Biochemist: This site on glutaredoxin from Finegoldia mixes greasy side chains with charged groups and exposed loop backbone. How does a nanobody cover such a surface without stranding polar atoms away from water?

The target sequence is: MFEINVYTTNDDPLYDKTIKCIKDVLGEEDFNTYVRVLNIAKNEVSKEFLLENKINCVPVVRCNNYLVVGYDPEKIEKYINKGFDEYMQSKK

The starting nanobody is: QVQLQESGGGLVQAGGSLRLSCAASGSDVSESMMTWYRQAPGKQREWVATMLPDDQLVYASSVEGRFTLSRDNAKNTVYLQMNSLKPEDTAVYYCNLFSLLGSYWGQGTQVTVSS

This is the structural model for those sequences.
């Protein structure tokens, strides 16, 4: 199943900007369908993922094998679009 | 034990400048997510600016162009240079250090901007 993961924590100062950016790219329906928010304060597996990738901050947006560390709206748009294209190709 | 100490606050006239410092011990600021918040009396705490470990800088729209983050790794200190100060910038400014190991706060420094 195709997912876009947003790694965050309690009181992440960049969370709202990141969510708005993703919604601007996907629209509300696709956001609700594909985006999963992972709070590392409540989800040890999600925290371990960041540690294994040597990432020591939030937010992180993951789409397929692409990661956006921090807040980078150009990369968020680019990698979400690339991830959707790859997903649609894999369905053929 | 991670400890943060803010300094550099004070009273300044509108249009003036101040530089806030956040000195850290027990963790490296260069490997942490460093954030400034502010809180005016009777209002909710407001995000001001964040410096990420890769030196990515993100500012709230209300301060962008006026405030500048920087870091001195030798002193393990983050700075907030505040220019073109306005009365609405009046608040207690807090420094936060976040890493996957924890989130830590200083006690704050008062900034007062008079008209």
């Amino acid at each position: 199943m195709f997912e876009i993961n947003v790694y965050t924590t309690n009181d992440d100062p960049l969370y709202d900007k990141t969510i708005k950016c993703i919604k601007d790219v996907l629209g509300e329906e696709d956001f609700n369908t594909y985006v999963r928010v992972l709070n590392i304060a409540k989800n040890e597996v999600s925290k371990e993922f960041l540690l294994e990738n040597k990432i020591n901050c939030v937010p992180v947006v993951r789409c397929n094998n692409y990661l956006v560390v921090g807040y980078d709206p150009e990369k968020i748009e680019k990698y979400i679009n690339k991830g959707f294209d790859e997903y649609m190709q894999s369905k053929k | 034990q991670v400890q943060l100490q803010e300094s550099g606050g004070g009273l300044v006239q509108a249009g003036g400048s101040l530089r806030l410092s956040c000195a850290a011990s027990g963790s490296d600021v260069s490997e942490s997510m460093m954030t400034w918040y502010r809180q005016a009396p009777g209002k909710q705490r407001e995000w001001v600016a964040t410096m990420l470990p890769d030196d990515q800088l993100v500012y709230a729209s209300s301060v962008e162009g006026r405030f500048t983050l920087s870091r001195d790794n030798a002193k393990n200190t983050v700075y907030l240079q505040m220019n073109s100060l306005k009365p609405e910038d009046t608040a207690v400014y807090y420094c936060n250090l976040f890493s996957l190991l924890g989130s830590y706060w200083g006690q704050g420094t008062q900034v007062t901007v008079s008209s």

Structural biologist: Every structure and binding outcome here is computed, not measured. Numbering runs sequentially along each chain, without an antibody scheme. Initially, the binder's CDR1 loop lies against target Pro13, Leu14 and Asn56 to Val58, CDR2 reaches target Leu14 and Tyr71, and CDR3 extends to target Leu50 and Leu51.

Biochemist: With that design as the baseline, what does V58A do?

Structural biologist: Predicted binding is weaker. The binder's Val58, in CDR2, rests against target Leu14, Lys17 and Tyr71, whereas alanine only grazes Leu14. Binder Leu52 also loses touch with that leucine. Alanine is probably too short to cover this patch.

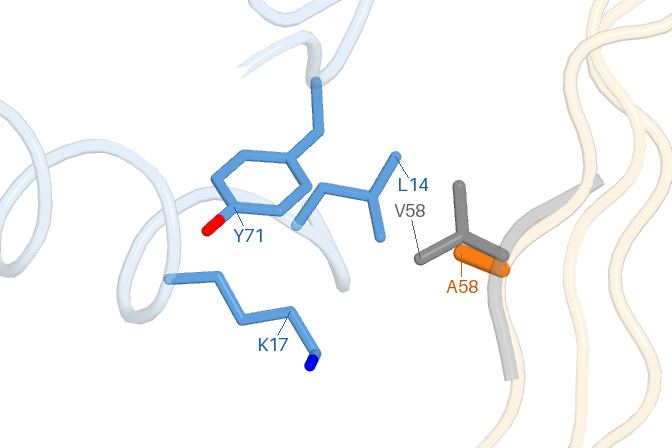
V58A beside target Leu14, Lys17 and Tyr71, with the old side chain gray, the new one orange and target residues blue. The close-ups each come from a single predicted structure, whose polar contacts are dashed; the discussion ignores those that don't recur across predictions.

Biochemist: What about M33K+V58L?

Structural biologist: This mutant ranks far worse. In CDR1, Met33 contacts target Pro13, Leu14, Cys57 and Val58. Lysine trades those contacts for a salt bridge to target Asp12 and a hydrogen bond to the target's Val58 backbone. Binder Leu58 misses target Lys17. Burying a charge may cost more than the new bonds repay, but either edit could be responsible.

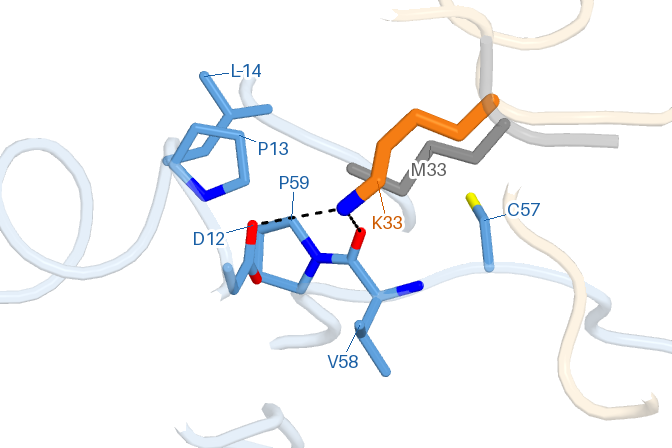
M33K with target Asp12, Pro13, Leu14, Cys57 and Val58.

Biochemist: And E31S+S99H?

Structural biologist: Predicted binding is reduced. The backbone hydrogen bond between binder Glu31 and target Asn56 disappears with serine. In CDR3, histidine only brushes Asn56, as Ser99 does, and neighbouring Leu100 loses its own backbone bond to that residue. The pair may shift both loops out of position.

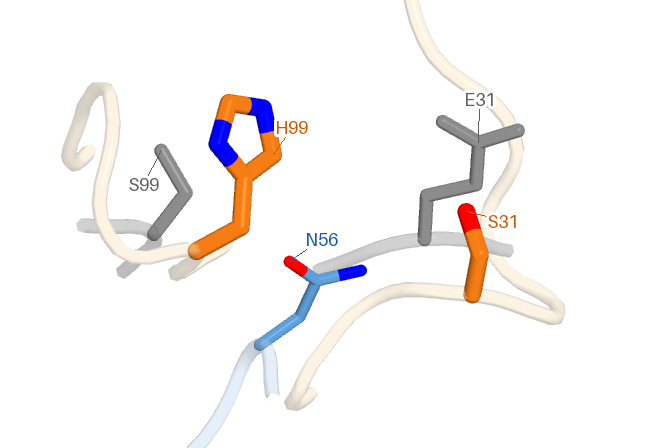
E31S+S99H around target Asn56.

Biochemist: How does E31R+V58I fare?

Structural biologist: It ranks worse. Arginine preserves the backbone bond to target Asn56. Isoleucine still meets target Leu14 and Tyr71 but not Lys17, and binder Leu52 parts from Leu14. That suggests a poorer CDR2 fit, although the charge reversal at binder position 31 could also matter.

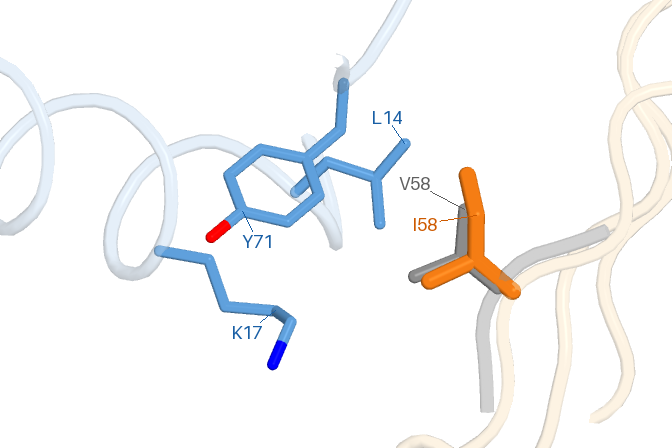
V58I with target Leu14, Lys17 and Tyr71.

Biochemist: What happens with Q56R+L100V?

Structural biologist: Predicted binding is stronger, and this mutant becomes the baseline. In CDR2, arginine retains glutamine's hydrogen bonds to the backbone of target Val69 and Tyr71 and adds a salt bridge to Asp72. In CDR3, valine gives up a backbone bond to target Lys47 but nestles against Ile40 and Lys47 as well as Leu50, Leu51 and Asn56. Binder Leu101 now reaches target Leu51. Both charge pairing and a snugger fit may contribute.

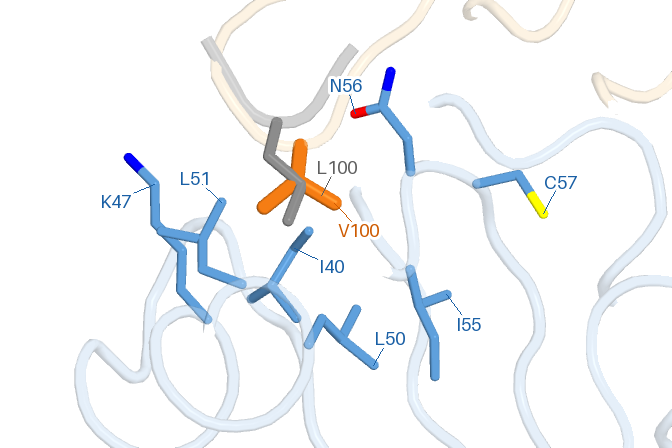
L100V among target Ile40, Lys47, Leu50, Leu51 and Asn56.

Biochemist: From there, what does R56S+F98W do?

Structural biologist: It is predicted to weaken binding. Serine loses the arginine's salt bridge and hydrogen bonds. In CDR3, tryptophan keeps phenylalanine's contacts with target Thr9, Cys57 and Val58 and adds Ile40 and Asn56, but binder Val100 stops packing against those last two. The larger ring may simply displace its neighbour.

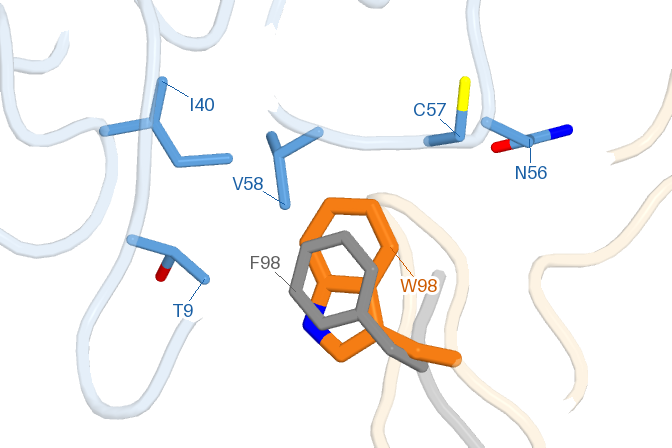
F98W with target Thr9, Ile40, Asn56, Cys57 and Val58.

Biochemist: And M33Q+D55G?

Structural biologist: Predicted binding is improved, so both edits join the baseline. Gln33 gives up much of methionine's nonpolar contact but stays against target Cys57 and hydrogen-bonds to the target's Val58 backbone. Unlike lysine, it makes that bond without bringing a charge, which plausibly helps. Binder position 55 has no lasting contact either way, though glycine could alter how CDR2 bends, so the credit stays with the pair.

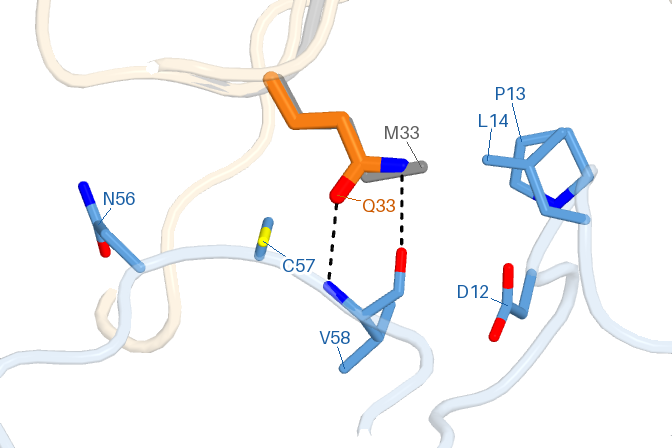
M33Q near target Pro13, Leu14, Cys57 and Val58.

Biochemist: What about R56Q+V100L?

Structural biologist: Predicted binding is much weaker. Restoring these starting residues removes the salt bridge to target Asp72, the bond to Val69 and the contact with Ile40, while binder Leu101 leaves target Leu51. Leucine regains the backbone bond to target Lys47, apparently without making up the loss. This supports binder Arg56 and Val100 together, without separating them.

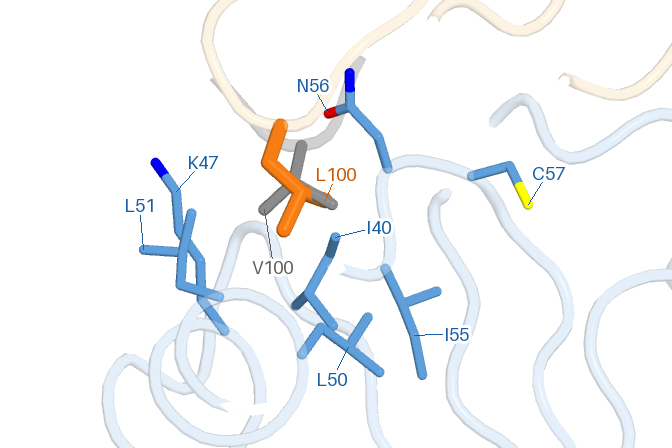
V100L among target Ile40, Lys47, Leu50, Leu51 and Asn56.

Biochemist: How does S99P+L101Y come out?

Structural biologist: It ranks far worse. In the baseline, binder Ser99 skims target Asn56 and binder Leu101 leans on target Leu51. The mutant cannot be placed reliably, so there are no new contacts to interpret. Proline might distort CDR3, or tyrosine might be too bulky.

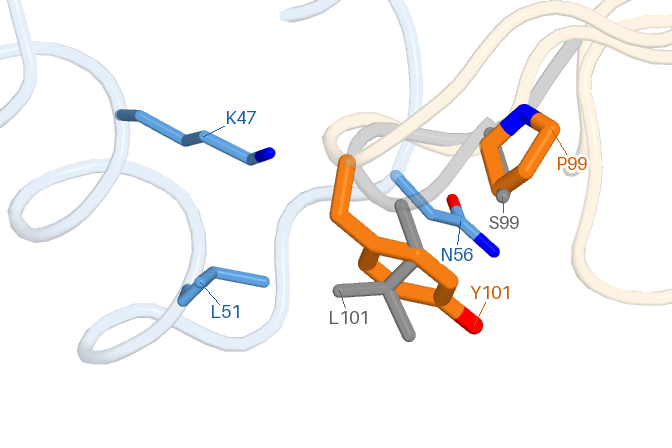
S99P+L101Y with target Lys47, Leu51 and Asn56.

Biochemist: What does P53I do?

Structural biologist: Predicted binding is greatly reduced. Isoleucine keeps proline's contact with target Cys57 and adds Asn56, yet hydrogen bonds vanish between binder Glu31 and target Asn56, and between binder Arg56 and target Val69. Proline's rigid ring probably holds CDR2 in a shape that serves the surrounding interface.

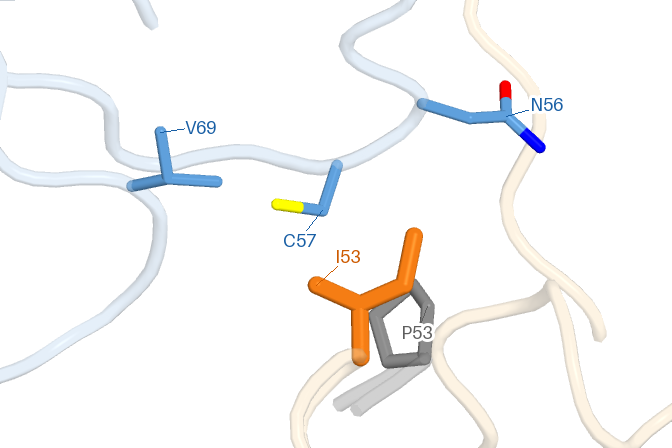
P53I with target Asn56, Cys57 and Val69.

Biochemist: And T35P+F98D?

Structural biologist: That pair is predicted to weaken binding sharply. In CDR1, proline touches target Pro13 just as threonine does. Aspartate, however, makes only glancing contact where the phenyl ring covers target Thr9, Cys57 and Val58, and it brings negative charge near target Asp11 and Asp12. Lost packing and repulsion are likely costs, and proline may also strain the backbone.

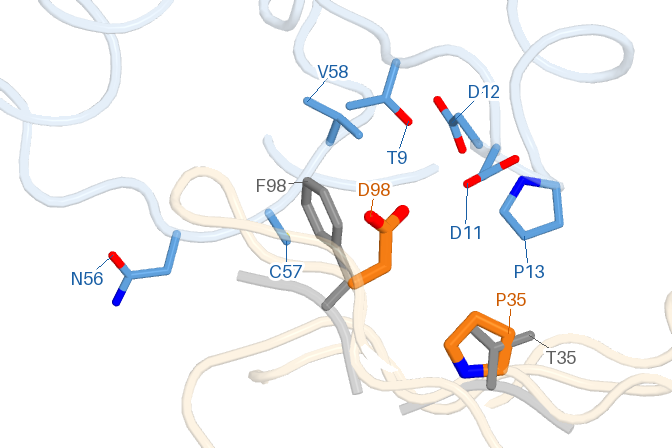
T35P+F98D near target Thr9, Asp11, Asp12, Pro13, Cys57 and Val58.

Biochemist: What happens with L52F?

Structural biologist: It ranks better and is carried into the baseline. Leucine at this CDR2 position contacts target Cys57 and Gly70, and phenylalanine extends that to Leu14, Pro59 and Tyr71. The broad ring seems to fill a hydrophobic space between target loops, outweighing the contact that binder Val58 loses with target Lys17.

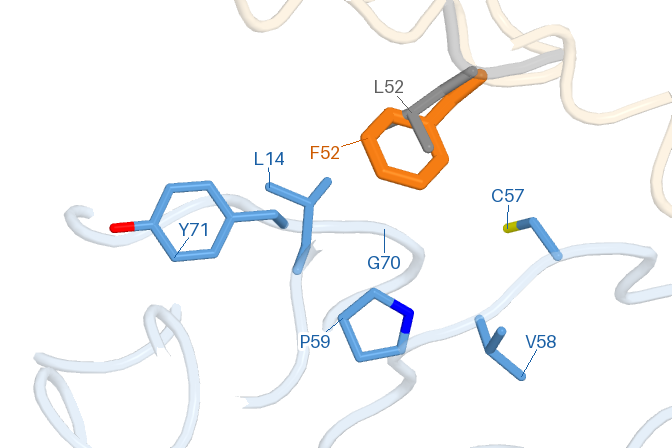
L52F among target Leu14, Cys57, Pro59, Gly70 and Tyr71.

Biochemist: What about V58L+V100T?

Structural biologist: Predicted binding is far weaker. Leucine meets target Leu14 and Tyr71 as valine does, though binder Thr50 slips off target Leu14 and binder Phe52 off target Pro59. Thr100 gains a hydrogen bond to the target's Ile55 backbone but loses Ile40, Lys47 and Leu50. Threonine resembles valine in shape, so its hydroxyl may suit this greasy patch poorly, but the edits are not separated.

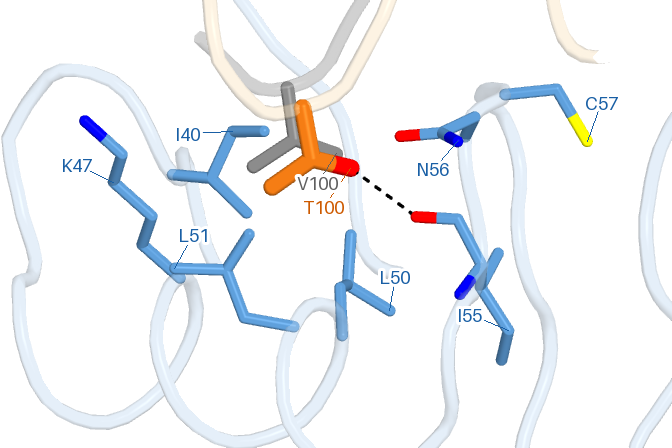
V100T with target Ile40, Lys47, Leu50, Leu51 and Ile55.

Biochemist: How does Q33L fare?

Structural biologist: The mutant ranks far worse. Its placement on the target is too uncertain to read contacts from. Leucine's side chain cannot make glutamine's bond to the target's Val58 backbone. Since methionine is also nonpolar and does fit here in earlier designs, leucine's branched shape may be part of the trouble.

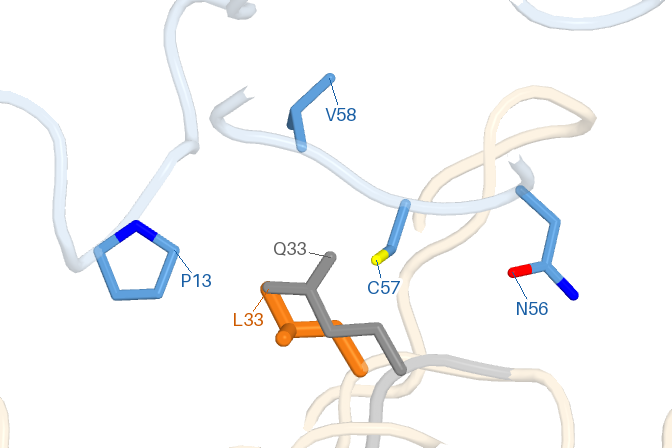
Q33L near target Pro13, Asn56, Cys57 and Val58.

Biochemist: And L101I?

Structural biologist: Predicted binding is essentially unchanged, and the baseline keeps Leu101. Leucine sits against target Leu51, while isoleucine hardly reaches it. Loosening that particular contact appears to cost little.

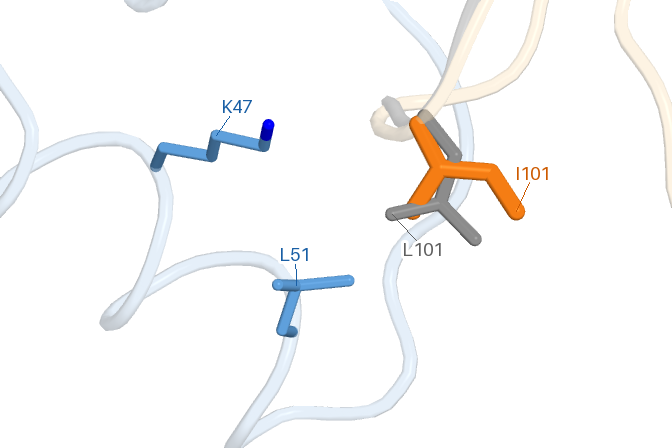
L101I beside target Lys47 and Leu51.

Biochemist: What does F98I+V100Y do?

Structural biologist: It greatly reduces predicted binding. Isoleucine touches target Asp11 and Val58 but loses the ring's contacts with Thr9 and Cys57. Of valine's target partners, tyrosine retains only Leu51, and the backbone bond to Asn56 goes. One side chain may be too small for its place and the other too large.

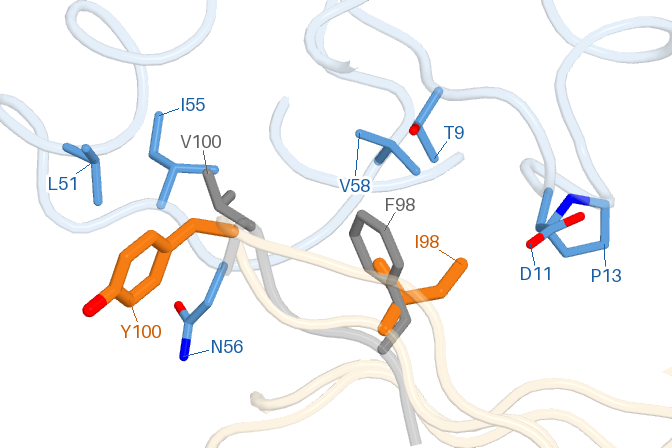
F98I+V100Y with target Thr9, Asp11, Leu51, Asn56 and Val58.

Biochemist: What about V100H?

Structural biologist: Predicted binding is much weaker. Histidine keeps the backbone bond to target Asn56 and adds another hydrogen bond there, but abandons Ile40, Lys47 and Leu50. Binder Leu101 also loses target Leu51. As a lone edit, this suggests that valine's compact nonpolar fit is worth more than the added polar bond.

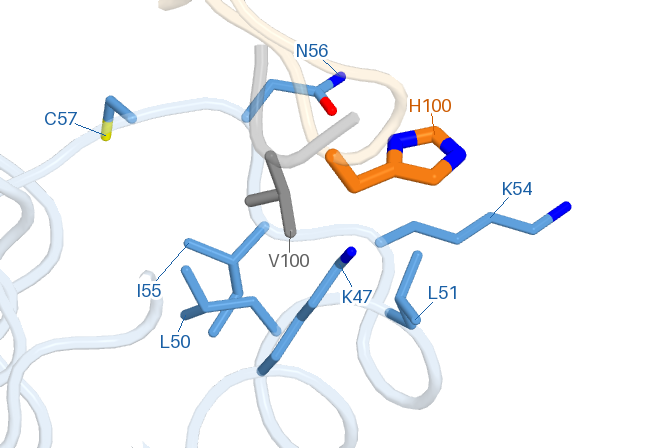
V100H among target Lys47, Leu50, Leu51 and Asn56.

Biochemist: How does T50Y+L101W come out?

Structural biologist: It ranks far below the baseline. Binder Thr50, in CDR2, normally contacts target Leu14, and binder Leu101 contacts target Leu51. With large aromatics at both positions, no dependable arrangement emerges. Crowding is plausible, but there are no contacts to confirm it.

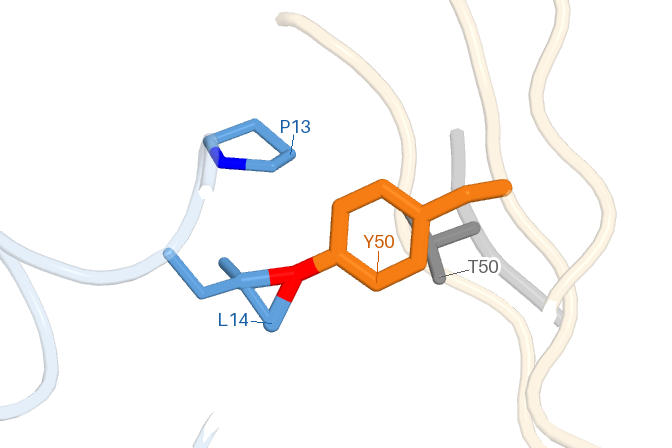
T50Y beside target Pro13 and Leu14.

Biochemist: And S32R?

Structural biologist: It is predicted to weaken binding. Serine in CDR1 only grazes target Asn56, whereas arginine lies against it and forms a hydrogen bond. However, binder Glu31 loses its backbone bond to Asn56, and binder Phe52 and Phe98 lose target Pro59 and Thr9, respectively. The new contact seems to disturb more useful ones.

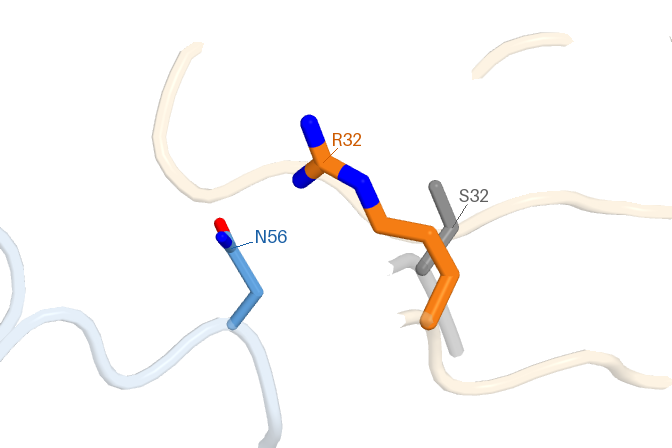
S32R beside target Asn56.

Biochemist: Which design is best overall?

Structural biologist: The one carrying M33Q+L52F+D55G+Q56R+L100V. It ranks far better than the start, and its interface is predicted with confidence.

Its sequence is: QVQLQESGGGLVQAGGSLRLSCAASGSDVSESQMTWYRQAPGKQREWVATMFPDGRLVYASSVEGRFTLSRDNAKNTVYLQMNSLKPEDTAVYYCNLFSVLGSYWGQGTQVTVSS

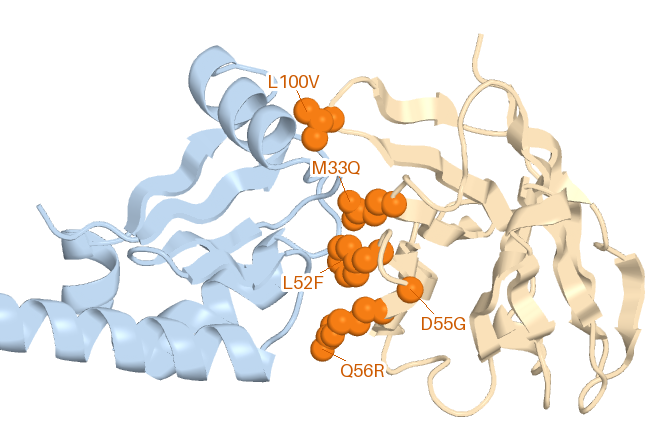
The whole final complex, with the target pale blue, the binder pale orange and side chains that differ from the start as orange spheres.

Biochemist: So what does this target want from a binder?

Structural biologist: The predictions favor phenylalanine at binder positions 52 and 98, both against target Cys57, and a compact, nonpolar valine at 100 against target Ile40, Lys47, Leu50 and Leu51. Binder Trp47, Thr50 and Val58 cover target Leu14, while binder Pro53 probably maintains the loop's shape.

For polar contacts, they favor a neutral glutamine at binder 33 bonding to the target's Val58 backbone, along with backbone bonds from binder 31 and 100 to target Asn56. Binder Arg56 bonds to the backbone of target Tyr71, although its earlier salt bridge is not evident in the final model. The gains with Gln33 and Arg56 each come alongside another edit, so their individual shares are uncertain.

The predictions argue against leucine at binder 33, isoleucine at 53, alanine at 58 and larger or polar residues at 100. From paired edits, they also caution against charge at 33 or 98 and big aromatics at 50 and 101. An added hydrogen bond tends not to pay here when it disrupts well-fitted packing or the backbone bonds to target Asn56.